Mutations at the interface of a nanobody and a Hahella HIT domain protein

The target, a HIT domain-containing protein from Hahella, has the sequence: MPDCLFCLIAKDHEPSSCVFEDADCKVFLDIYPVSKGHMLIIPKNHYVTYDELSDRLRESLSKVTHLMCKAVMASDLAPLGYNIQVNNGTAANQHVPHLHIHVIPRYRGDVIKVMTHFLLQAPGIFIGKRSHKSLSPVVDIIRSAISDLENQPTISTG

The starting binder, a nanobody of 125 residues, has the sequence: QVQLVESGGGLVQAGGSLRLACIASGRTDSILAMAWFRQAPGKEREFVAAIKWSGDKTYYGESVKGRFTISRDNAKNTVYLQMNRLKPEDTAVYFCAAMVRRVGPYSRESEYSFWGQGTQVTVSS

Folding the sequences together gives this model.
């Protein structure tokens, strides 16, 4: 879709704070993050909702989501946990009609801030749009963790 | 899953030109980018050039910028390196590489998962 923001990001026609990319998927930081390290995982091809995915693409997105969760937990961001969230349809607060999977790292004392983002989706709560320059240190942290995980040469032992 | 075969290497006089080709086969639908790296005897492998598979963006190492041109023919899954105004310092084994996933820049060797066997380029003075 030529007018879809996430399609443009997938094709590198719009800037993004990208942390991972393969043939099917692109992962980048949300510029209105709920928390430090808030990632969006998208299919490069235009799909609106999760139920529209082919089995192959669903499996590809699932593998990438799993890798991002492992990376963020292993990273110097040191979150205590994370949420995975997919909003499907306008009634479910899908504001961009291109499928995106949220990975939202969680930290001590963030409950009210995070609950407000989930429940209200109010524009004022998203004040403080992050520039790509300000996100660059977080990008570096996450990229380093992904690289360490993917470049480990050893087979796991019991 | 991706196989790469280089061709077009050889001996050339300084100031001359040479065109390398790299043909990709296998799971070519997984390719994000293709690149050329080179390795002179006793030196570490050096980034030469890269091209994105789905776009027209190209990237060049500083030592070759303005002299080398990377291009592609998607119909034949082929990437070319046009090398002009060759210098003895360009003497190396040239490797084709394919990227199927990326976390860092296109110039980083570790971003490339599949490699050809290499083709020798020798530039005589």
């Amino acid at each position: 879709m030529p007018d879809c923001l996430f399609c443009l990001i997938a094709k590198d026609h719009e800037p993004s704070s990208c942390v991972f990319e393969d043939a099917d998927c692109k992962v980048f930081l949300d510029i209105y993050p709920v928390s430090k390290g808030h990632m969006l995982i998208i299919p490069k091809n235009h799909y609106v909702t999760y139920d529209e995915l082919s089995d192959r693409l669903r499996e590809s997105l699932s593998k990438v989501t799993h890798l991002m969760c492992k990376a963020v937990m292993a990273s110097d961001l040191a979150p205590l946990g994370y949420n995975i969230q997919v909003n499907n349809g306008t009634a479910a607060n899908q504001h961009v009609p291109h499928l995106h999977i949220h990975v939202i790292p969680r930290y001590r004392g963030d409950v009210i801030k995070v609950m407000t983002h989930f429940l209200l989706q109010a524009p004022g709560i998203f004040i403080g749009k992050r520039s790509h320059k300000s996100l660059s240190p977080v990008v570096d942290i996450i990229r380093s963790a992904i690289s360490d995980l993917e470049n480990q040469p050893t087979i796991s032992t019991g | 899953q991706v196989q790469l075969v280089e061709s077009g290497g050889g001996l050339v006089q300084a100031g001359g030109s040479l065109r390398l080709a790299c043909i990709a086969s296998g799971r070519t639908d997984s390719i994000l980018a293709m690149a050329w790296f080179r390795q002179a005897p006793g030196k570490e492998r050096e980034f030469v050039a890269a091209i994105k598979w789905s776009g027209d963006k190209t990237y060049y190492g500083e030592s070759v910028k303005g002299r080398f041109t990377i291009s592609r023919d998607n119909a034949k899954n082929t990437v070319y390196l046009q090398m002009n105004r060759l210098k003895p310092e360009d003497t190396a084994v040239y490797f084709c590489a394919a990227m199927v996933r990326r976390v860092g820049p296109y110039s980083r060797e570790s971003e490339y998962s599949f490699w050809g066997q290499g083709t020798q380029v020798t530039v005589s003075s």

The site comprises the target's strand residues Val19 to Glu21 and Lys26, loop residues including Asp12, Asp22 and Lys44, and helical residues around Lys11 and from Arg143 to Glu150. Initially, the binder's Leu32 in CDR1 rests on Glu21 and Asp22, its Lys52 in CDR2 forms a salt bridge with Asp12, and its CDR3 residues 101 to 103 span the strand and the Arg143 helix. Numbering runs sequentially along each chain, without an antibody scheme, and all mutations are in the binder. Every structure and effect described here is computed, and no binding has been measured.

The first mutant combines R101Y and R102T. Arg101 lies against the target's Phe20 and Asp22 and pairs with Glu150, while Arg102 forms a salt bridge and a backbone hydrogen bond with Glu21, close to the positive Lys26 and Arg143. Predicted binding is improved, and both mutations are kept. Tyr101 retains the packing and Thr102 the backbone bond, while the binder's Lys52 and Tyr106 now engage Glu21. Removing Arg102 plausibly relieves repulsion and frees Glu21 for these partners.

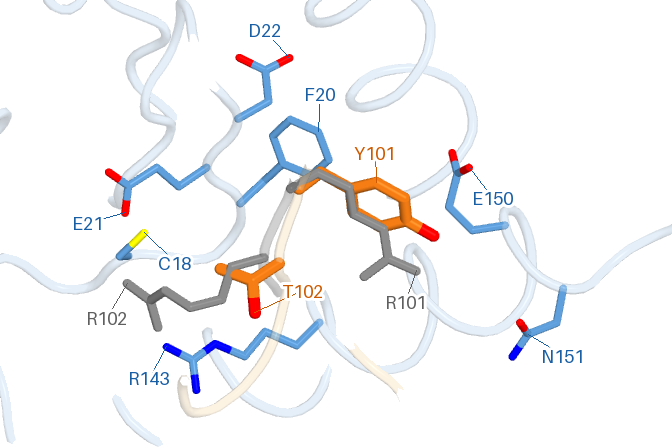
R101Y and R102T near Phe20, Glu21, Asp22, Arg143 and Glu150, with old side chains in gray, new ones in orange and target residues in blue. Dashes in these pictures mark polar contacts in a single prediction; the description keeps to bonds found in a majority of the models.

Next come S54D and V100L. Ser54 only grazes the target's Lys44, and Val100 grazes Glu21 to Ala23. This mutant is predicted to bind better and becomes the best design so far. Asp54 forms a salt bridge with Lys44, whereas Leu100 remains peripheral. The charge pair is the visible gain, although neither mutation is tested alone.

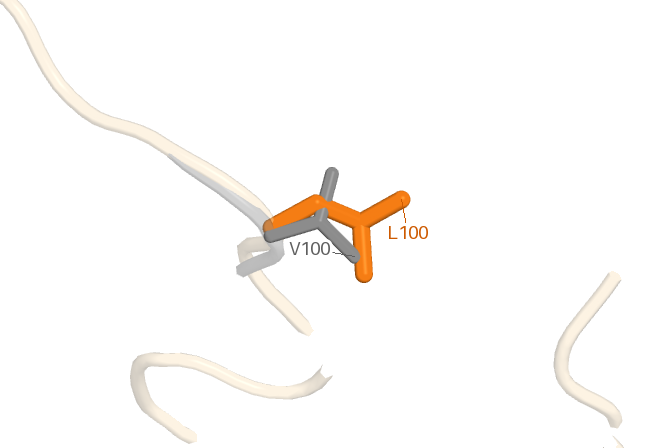
V100L, with no target residue near enough to be drawn.

D29Y replaces an aspartate that brushes the target's Ala23, and D54A removes the partner of Lys44. Predicted binding is essentially unchanged, so neither is adopted. Tyr29 stays marginal and Ala54 has no steady contact, which suggests that the Lys44 salt bridge is dispensable.

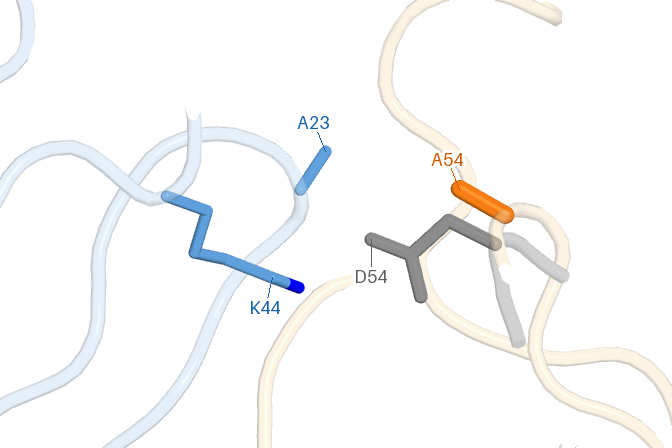
D54A beside the target's Ala23 and Lys44.

D29V changes the same outlying residue, alongside Y101R, whose tyrosine packs on the target's Phe20, Asp22 and Glu150 and here also hydrogen bonds to Glu150. The modelled interface is about as good as before. Val29 hardly reaches Ala23, and Arg101 packs on Phe20 and Asp22 while pairing with Glu150. Since arginine serves here, the first mutant's gain probably owes more to position 102.

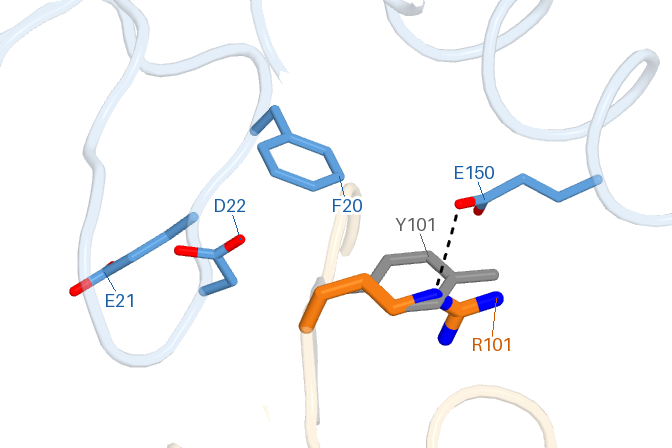
Y101R with the target's Phe20, Asp22 and Glu150.

Y101K alters that tyrosine again, and T102Y enlarges the threonine whose backbone binds the target's Glu21. The pair is predicted to impair binding. Lys101 pairs with Glu150 and touches Phe20 but loses Asp22. Tyr102 keeps the backbone bond and presses on Cys18 and Glu21, and the binder's Tyr106 lets go of Glu21. Thinner packing at 101 or crowding at 102 could be responsible.

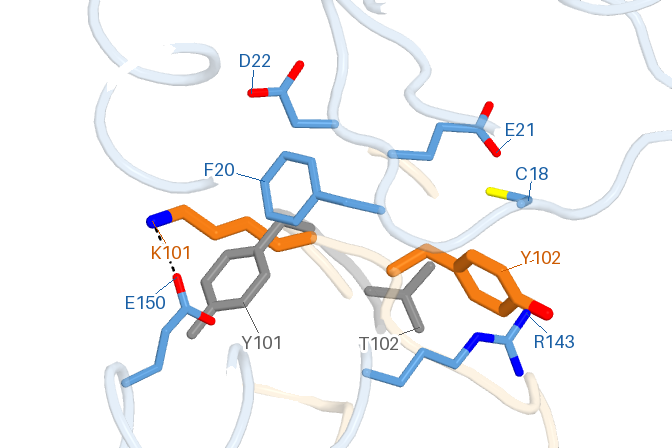
Y101K and T102Y among the target's Cys18, Phe20, Glu21, Asp22 and Glu150.

L32F replaces the leucine resting on the target's Glu21 and Asp22, and D54E lengthens the partner of Lys44. The modelled interface deteriorates sharply. Phe32 meets the same residues, but Glu54 finds no steady contact. The binder's Val103 loses Arg143, Tyr106 loses Glu21, and Lys57 settles on Asp12. These distant changes suggest that the larger ring shifts the whole binder.

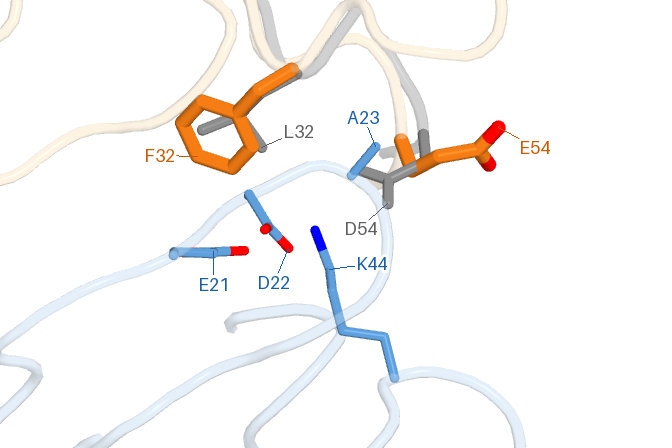
L32F and D54E near the target's Glu21, Asp22 and Lys44.

In the mutant with S30I and Y106F, the original serine skims the target's Ala23 and the tyrosine hydrogen bonds to Glu21. Predicted binding holds steady. Ile30 remains at the edge, and Phe106, lacking a hydroxyl, makes only slight contact with Glu21. That hydrogen bond apparently contributes little.

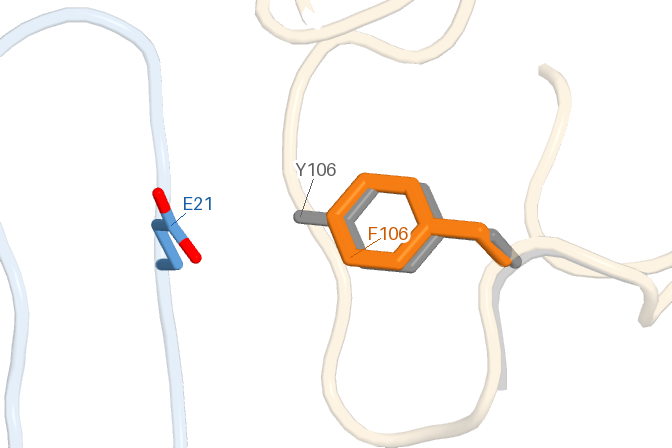
Y106F beside the target's Glu21.

D54I is paired with T102Y, changing the salt bridge partner of the target's Lys44 and the backbone partner of Glu21. The mutant is predicted to bind much worse. Ile54 merely brushes Asp12, while Tyr102 keeps its backbone bond and lies against Glu21 and Arg143. The binder's Tyr106 again loses Glu21, and Lys57 meets Asp12. Both Tyr102 mutants suffer, implicating bulk there, although the branched, nonpolar Ile54 may add to the loss.

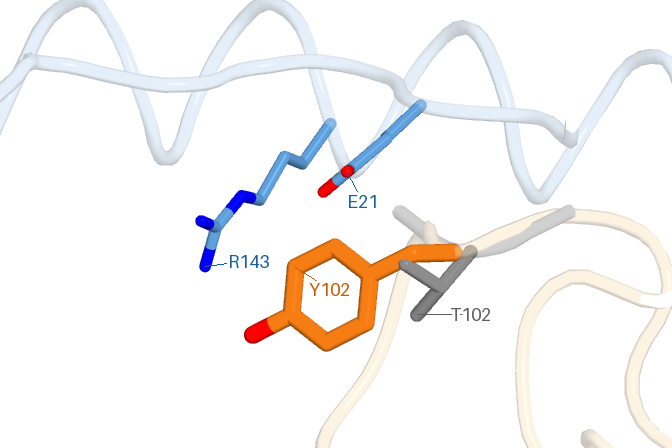
T102Y with the target's Glu21 and Arg143.

L32N makes polar the residue covering the target's Glu21 and Asp22, while D54E again alters the contact with Lys44. Predicted binding is greatly reduced. Asn32 touches Asp22 and hydrogen bonds to Lys44 but no longer packs on Glu21, and Glu54 is unengaged. A polar bond seems a poor substitute for leucine's fit, though Glu54 may share the blame.

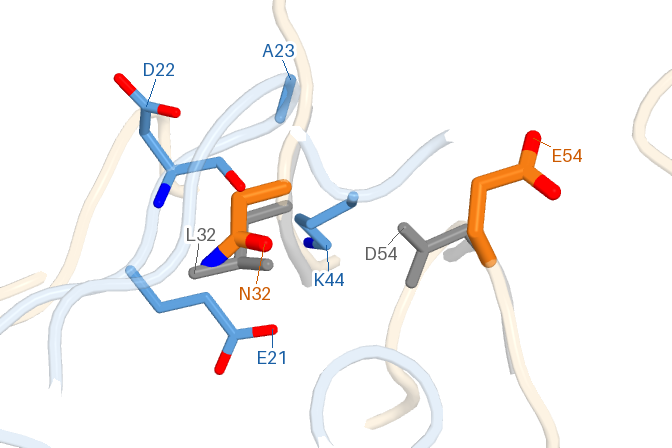
L32N and D54E near the target's Glu21, Asp22 and Lys44.

T102A and Y106R change residues that hydrogen bond to the target's Glu21, through backbone and side chain respectively. The modelled interface deteriorates. Ala102 preserves the backbone bond and Arg106 gains a salt bridge to Glu21, so the contacts do not explain the loss.

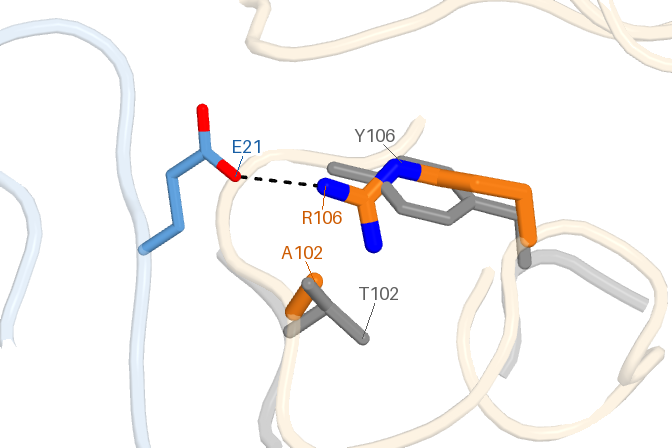
T102A and Y106R around the target's Glu21.

I31W enlarges a residue that just reaches the target's Ala23, and L32N again replaces the leucine on Glu21 and Asp22. Together they are predicted to impair binding severely. No reliable bound arrangement emerges, so new contacts cannot be assigned. Losing Leu32 is a likely cause, with the tryptophan's share unknown.

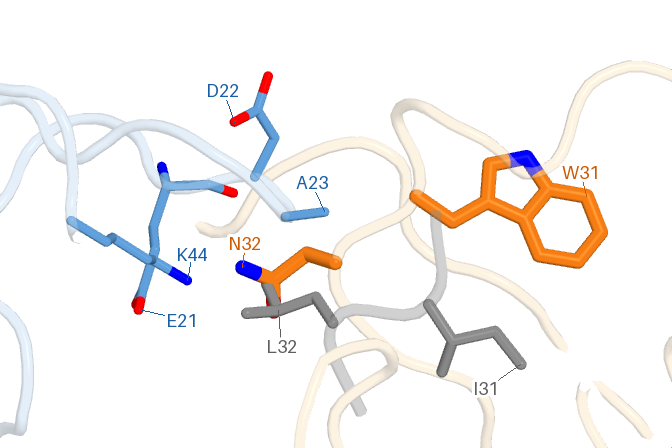
L32N and I31W near the target's Glu21, Asp22, Ala23 and Lys44.

L32K puts a charge in place of that leucine, and G104W replaces a glycine lightly touching the target's Arg143. Predicted binding falls steeply, and the binder's placement becomes uncertain. Lysine might seem suited to Glu21 and Asp22, but shape may matter more here, and tryptophan may crowd the helix.

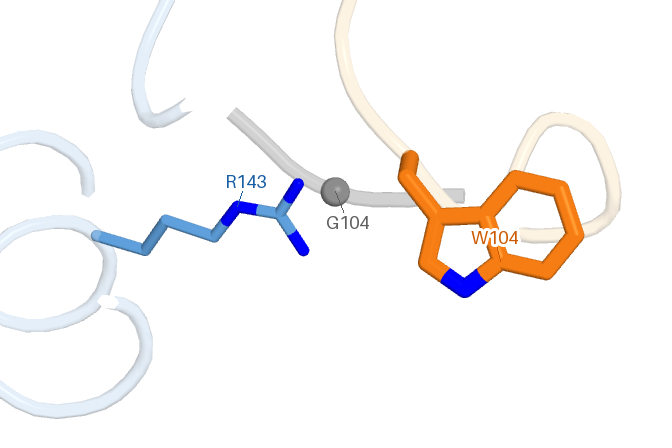
G104W by the target's Arg143, with the mutant overlaid on the earlier design's pose.

V103A shortens a valine that packs on the target's Arg143 and Ile146 and hydrogen bonds to Arg143 through its backbone, while G104R replaces the adjoining glycine. This mutant is predicted to bind far worse, with no dependable docking. Alanine offers less hydrophobic surface, and arginine could repel Arg143 or restrict the loop.

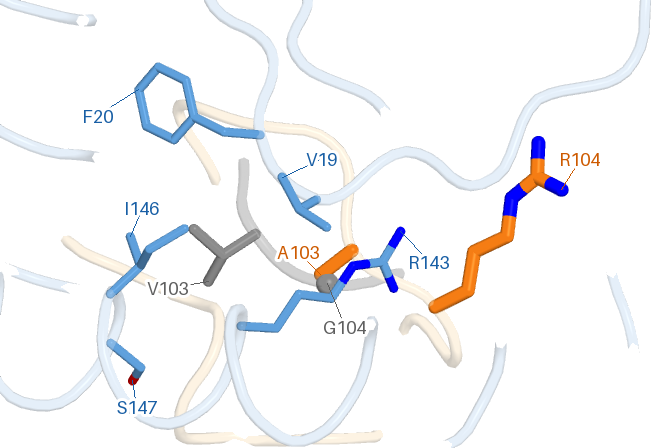
V103A and G104R near the target's Phe20, Arg143 and Ile146.

L32V trims the leucine on the target's Glu21 and Asp22, and Y101F removes the hydroxyl that binds Glu150. Although both changes are conservative, predicted binding is strongly reduced and the complex is poorly defined. Valine may be too short to fill leucine's place, but an effect of Phe101 cannot be excluded.

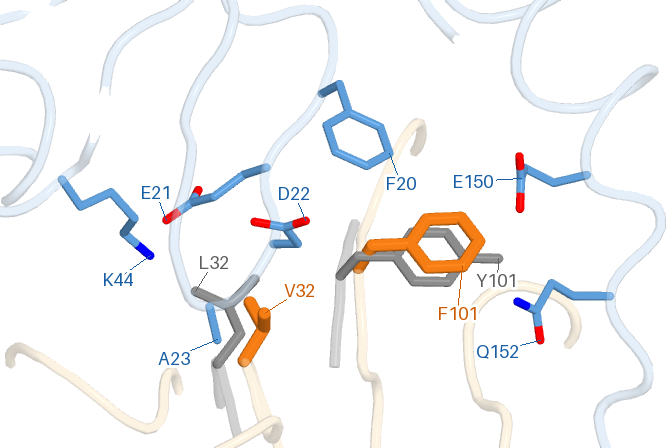
Y101F and L32V with the target's Phe20, Glu21, Asp22 and Glu150.

S30W and L100F enlarge peripheral residues, the serine skimming the target's Ala23 and the leucine Glu21 to Ala23. There is no appreciable change in predicted binding. Both rings make only glancing contact, Trp30 extending to the target's Arg56 and Gly158. The binder's Asp29 gains a salt bridge and a backbone hydrogen bond with Arg56, but these additions at the rim apparently bring little.

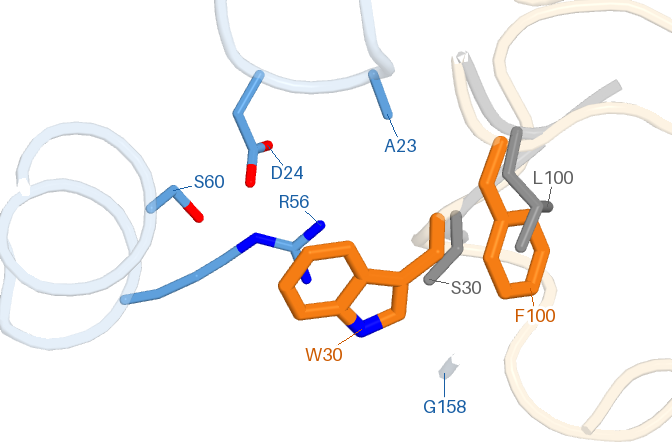
L100F and S30W with the target's Ala23, Arg56 and Gly158.

L100I reshapes the same marginal leucine, and Y101R again replaces the tyrosine on the target's Phe20, Asp22 and Glu150. The mutant is predicted to bind about equally well. Ile100 stays peripheral, while Arg101 retains the packing and pairs with Glu150. The flat guanidinium group probably stands in for the aromatic ring.

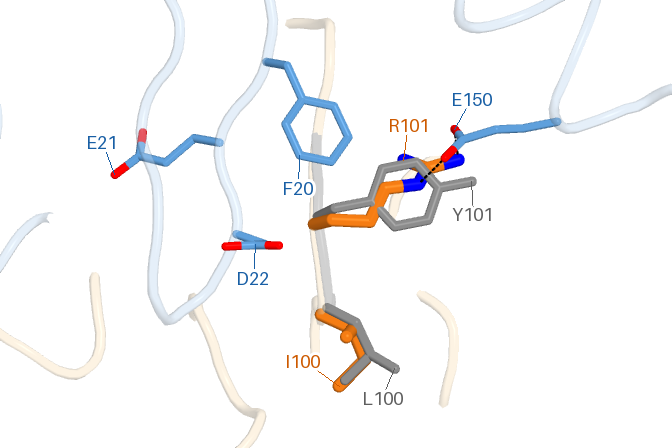
Y101R and L100I near the target's Phe20, Asp22 and Glu150.

L32N is now joined by G104S, replacing the leucine on the target's Glu21 and Asp22 and the glycine beside Arg143. The modelled interface deteriorates badly, leaving no trustworthy pose. This fits the other Leu32 mutants, so whether a small serine is tolerated at 104 remains open.

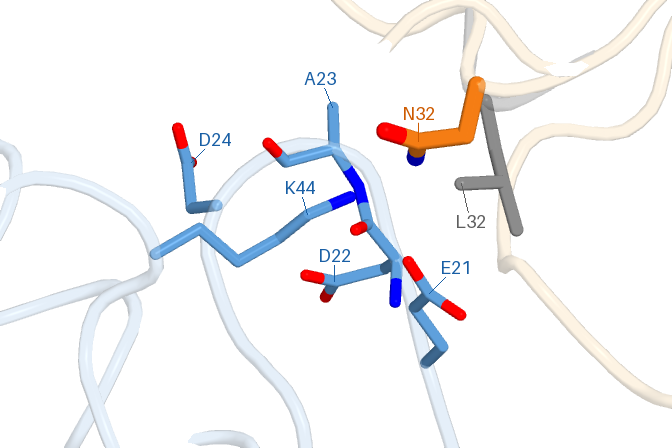
L32N by the target's Glu21, Asp22 and Lys44, with the mutant overlaid on the earlier design's pose.

G55N and S107D change residues with no steady target contact, in CDR2 and CDR3 respectively. The pair is predicted to improve binding and is kept. Asn55 hydrogen bonds to the target's Asp12 and to the backbone of Lys11, while Asp107 remains unengaged. The new amide bonds probably outweigh the closer approach of the binder's Asp54 to the like-charged Glu21, although an indirect contribution from Asp107 is possible.

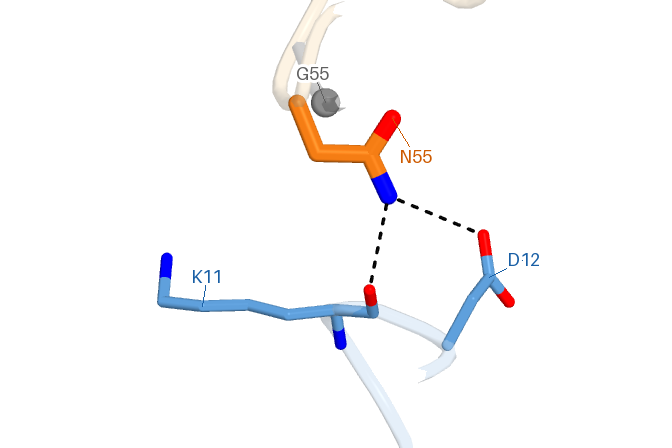
G55N with the target's Lys11 and Asp12.

The best design overall carries S54D, G55N, V100L, R101Y, R102T and S107D. It has a confidently modelled interface and is predicted to bind far better than the starting nanobody.

Its sequence is: QVQLVESGGGLVQAGGSLRLACIASGRTDSILAMAWFRQAPGKEREFVAAIKWDNDKTYYGESVKGRFTISRDNAKNTVYLQMNRLKPEDTAVYFCAAMLYTVGPYDRESEYSFWGQGTQVTVSS

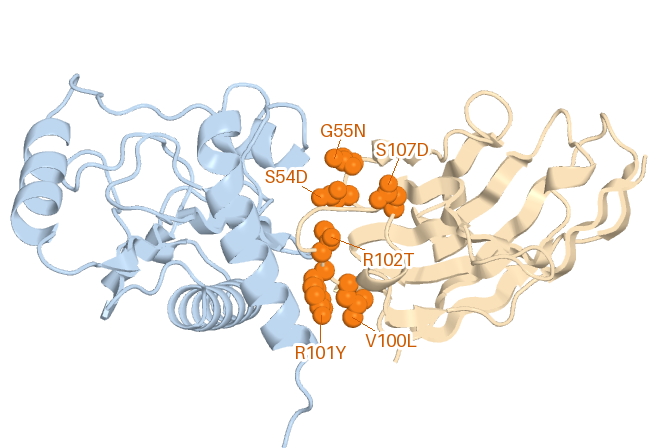
The final complex, with the target in pale blue, the binder in pale orange and the mutated side chains as orange spheres.

Against this target, the predictions favor a binder that fits closely around Glu21 and Asp22. They favor leucine at binder position 32, tyrosine or arginine at 101 against Phe20 and Glu150, and a compact, neutral threonine at 102, whose backbone binds Glu21. The binder's Val103 and Gly104 are best retained beside the Arg143 helix. In CDR2, the favored arrangement has Lys52 pairing with the target's Asp12 and Glu21, Asn55 bonding to Lys11 and Asp12, and aspartate or alanine at 54.

Binder positions 29, 30 and 100 tolerate varied side chains, and 106 accepts either tyrosine or phenylalanine. The predictions disfavor replacing Leu32 or Gly104, placing bulky residues at 102, and using glutamate or isoleucine at 54, though each is tested only alongside another mutation. An added salt bridge is not by itself a sign of better predicted binding, and preserving the central packing appears to matter more.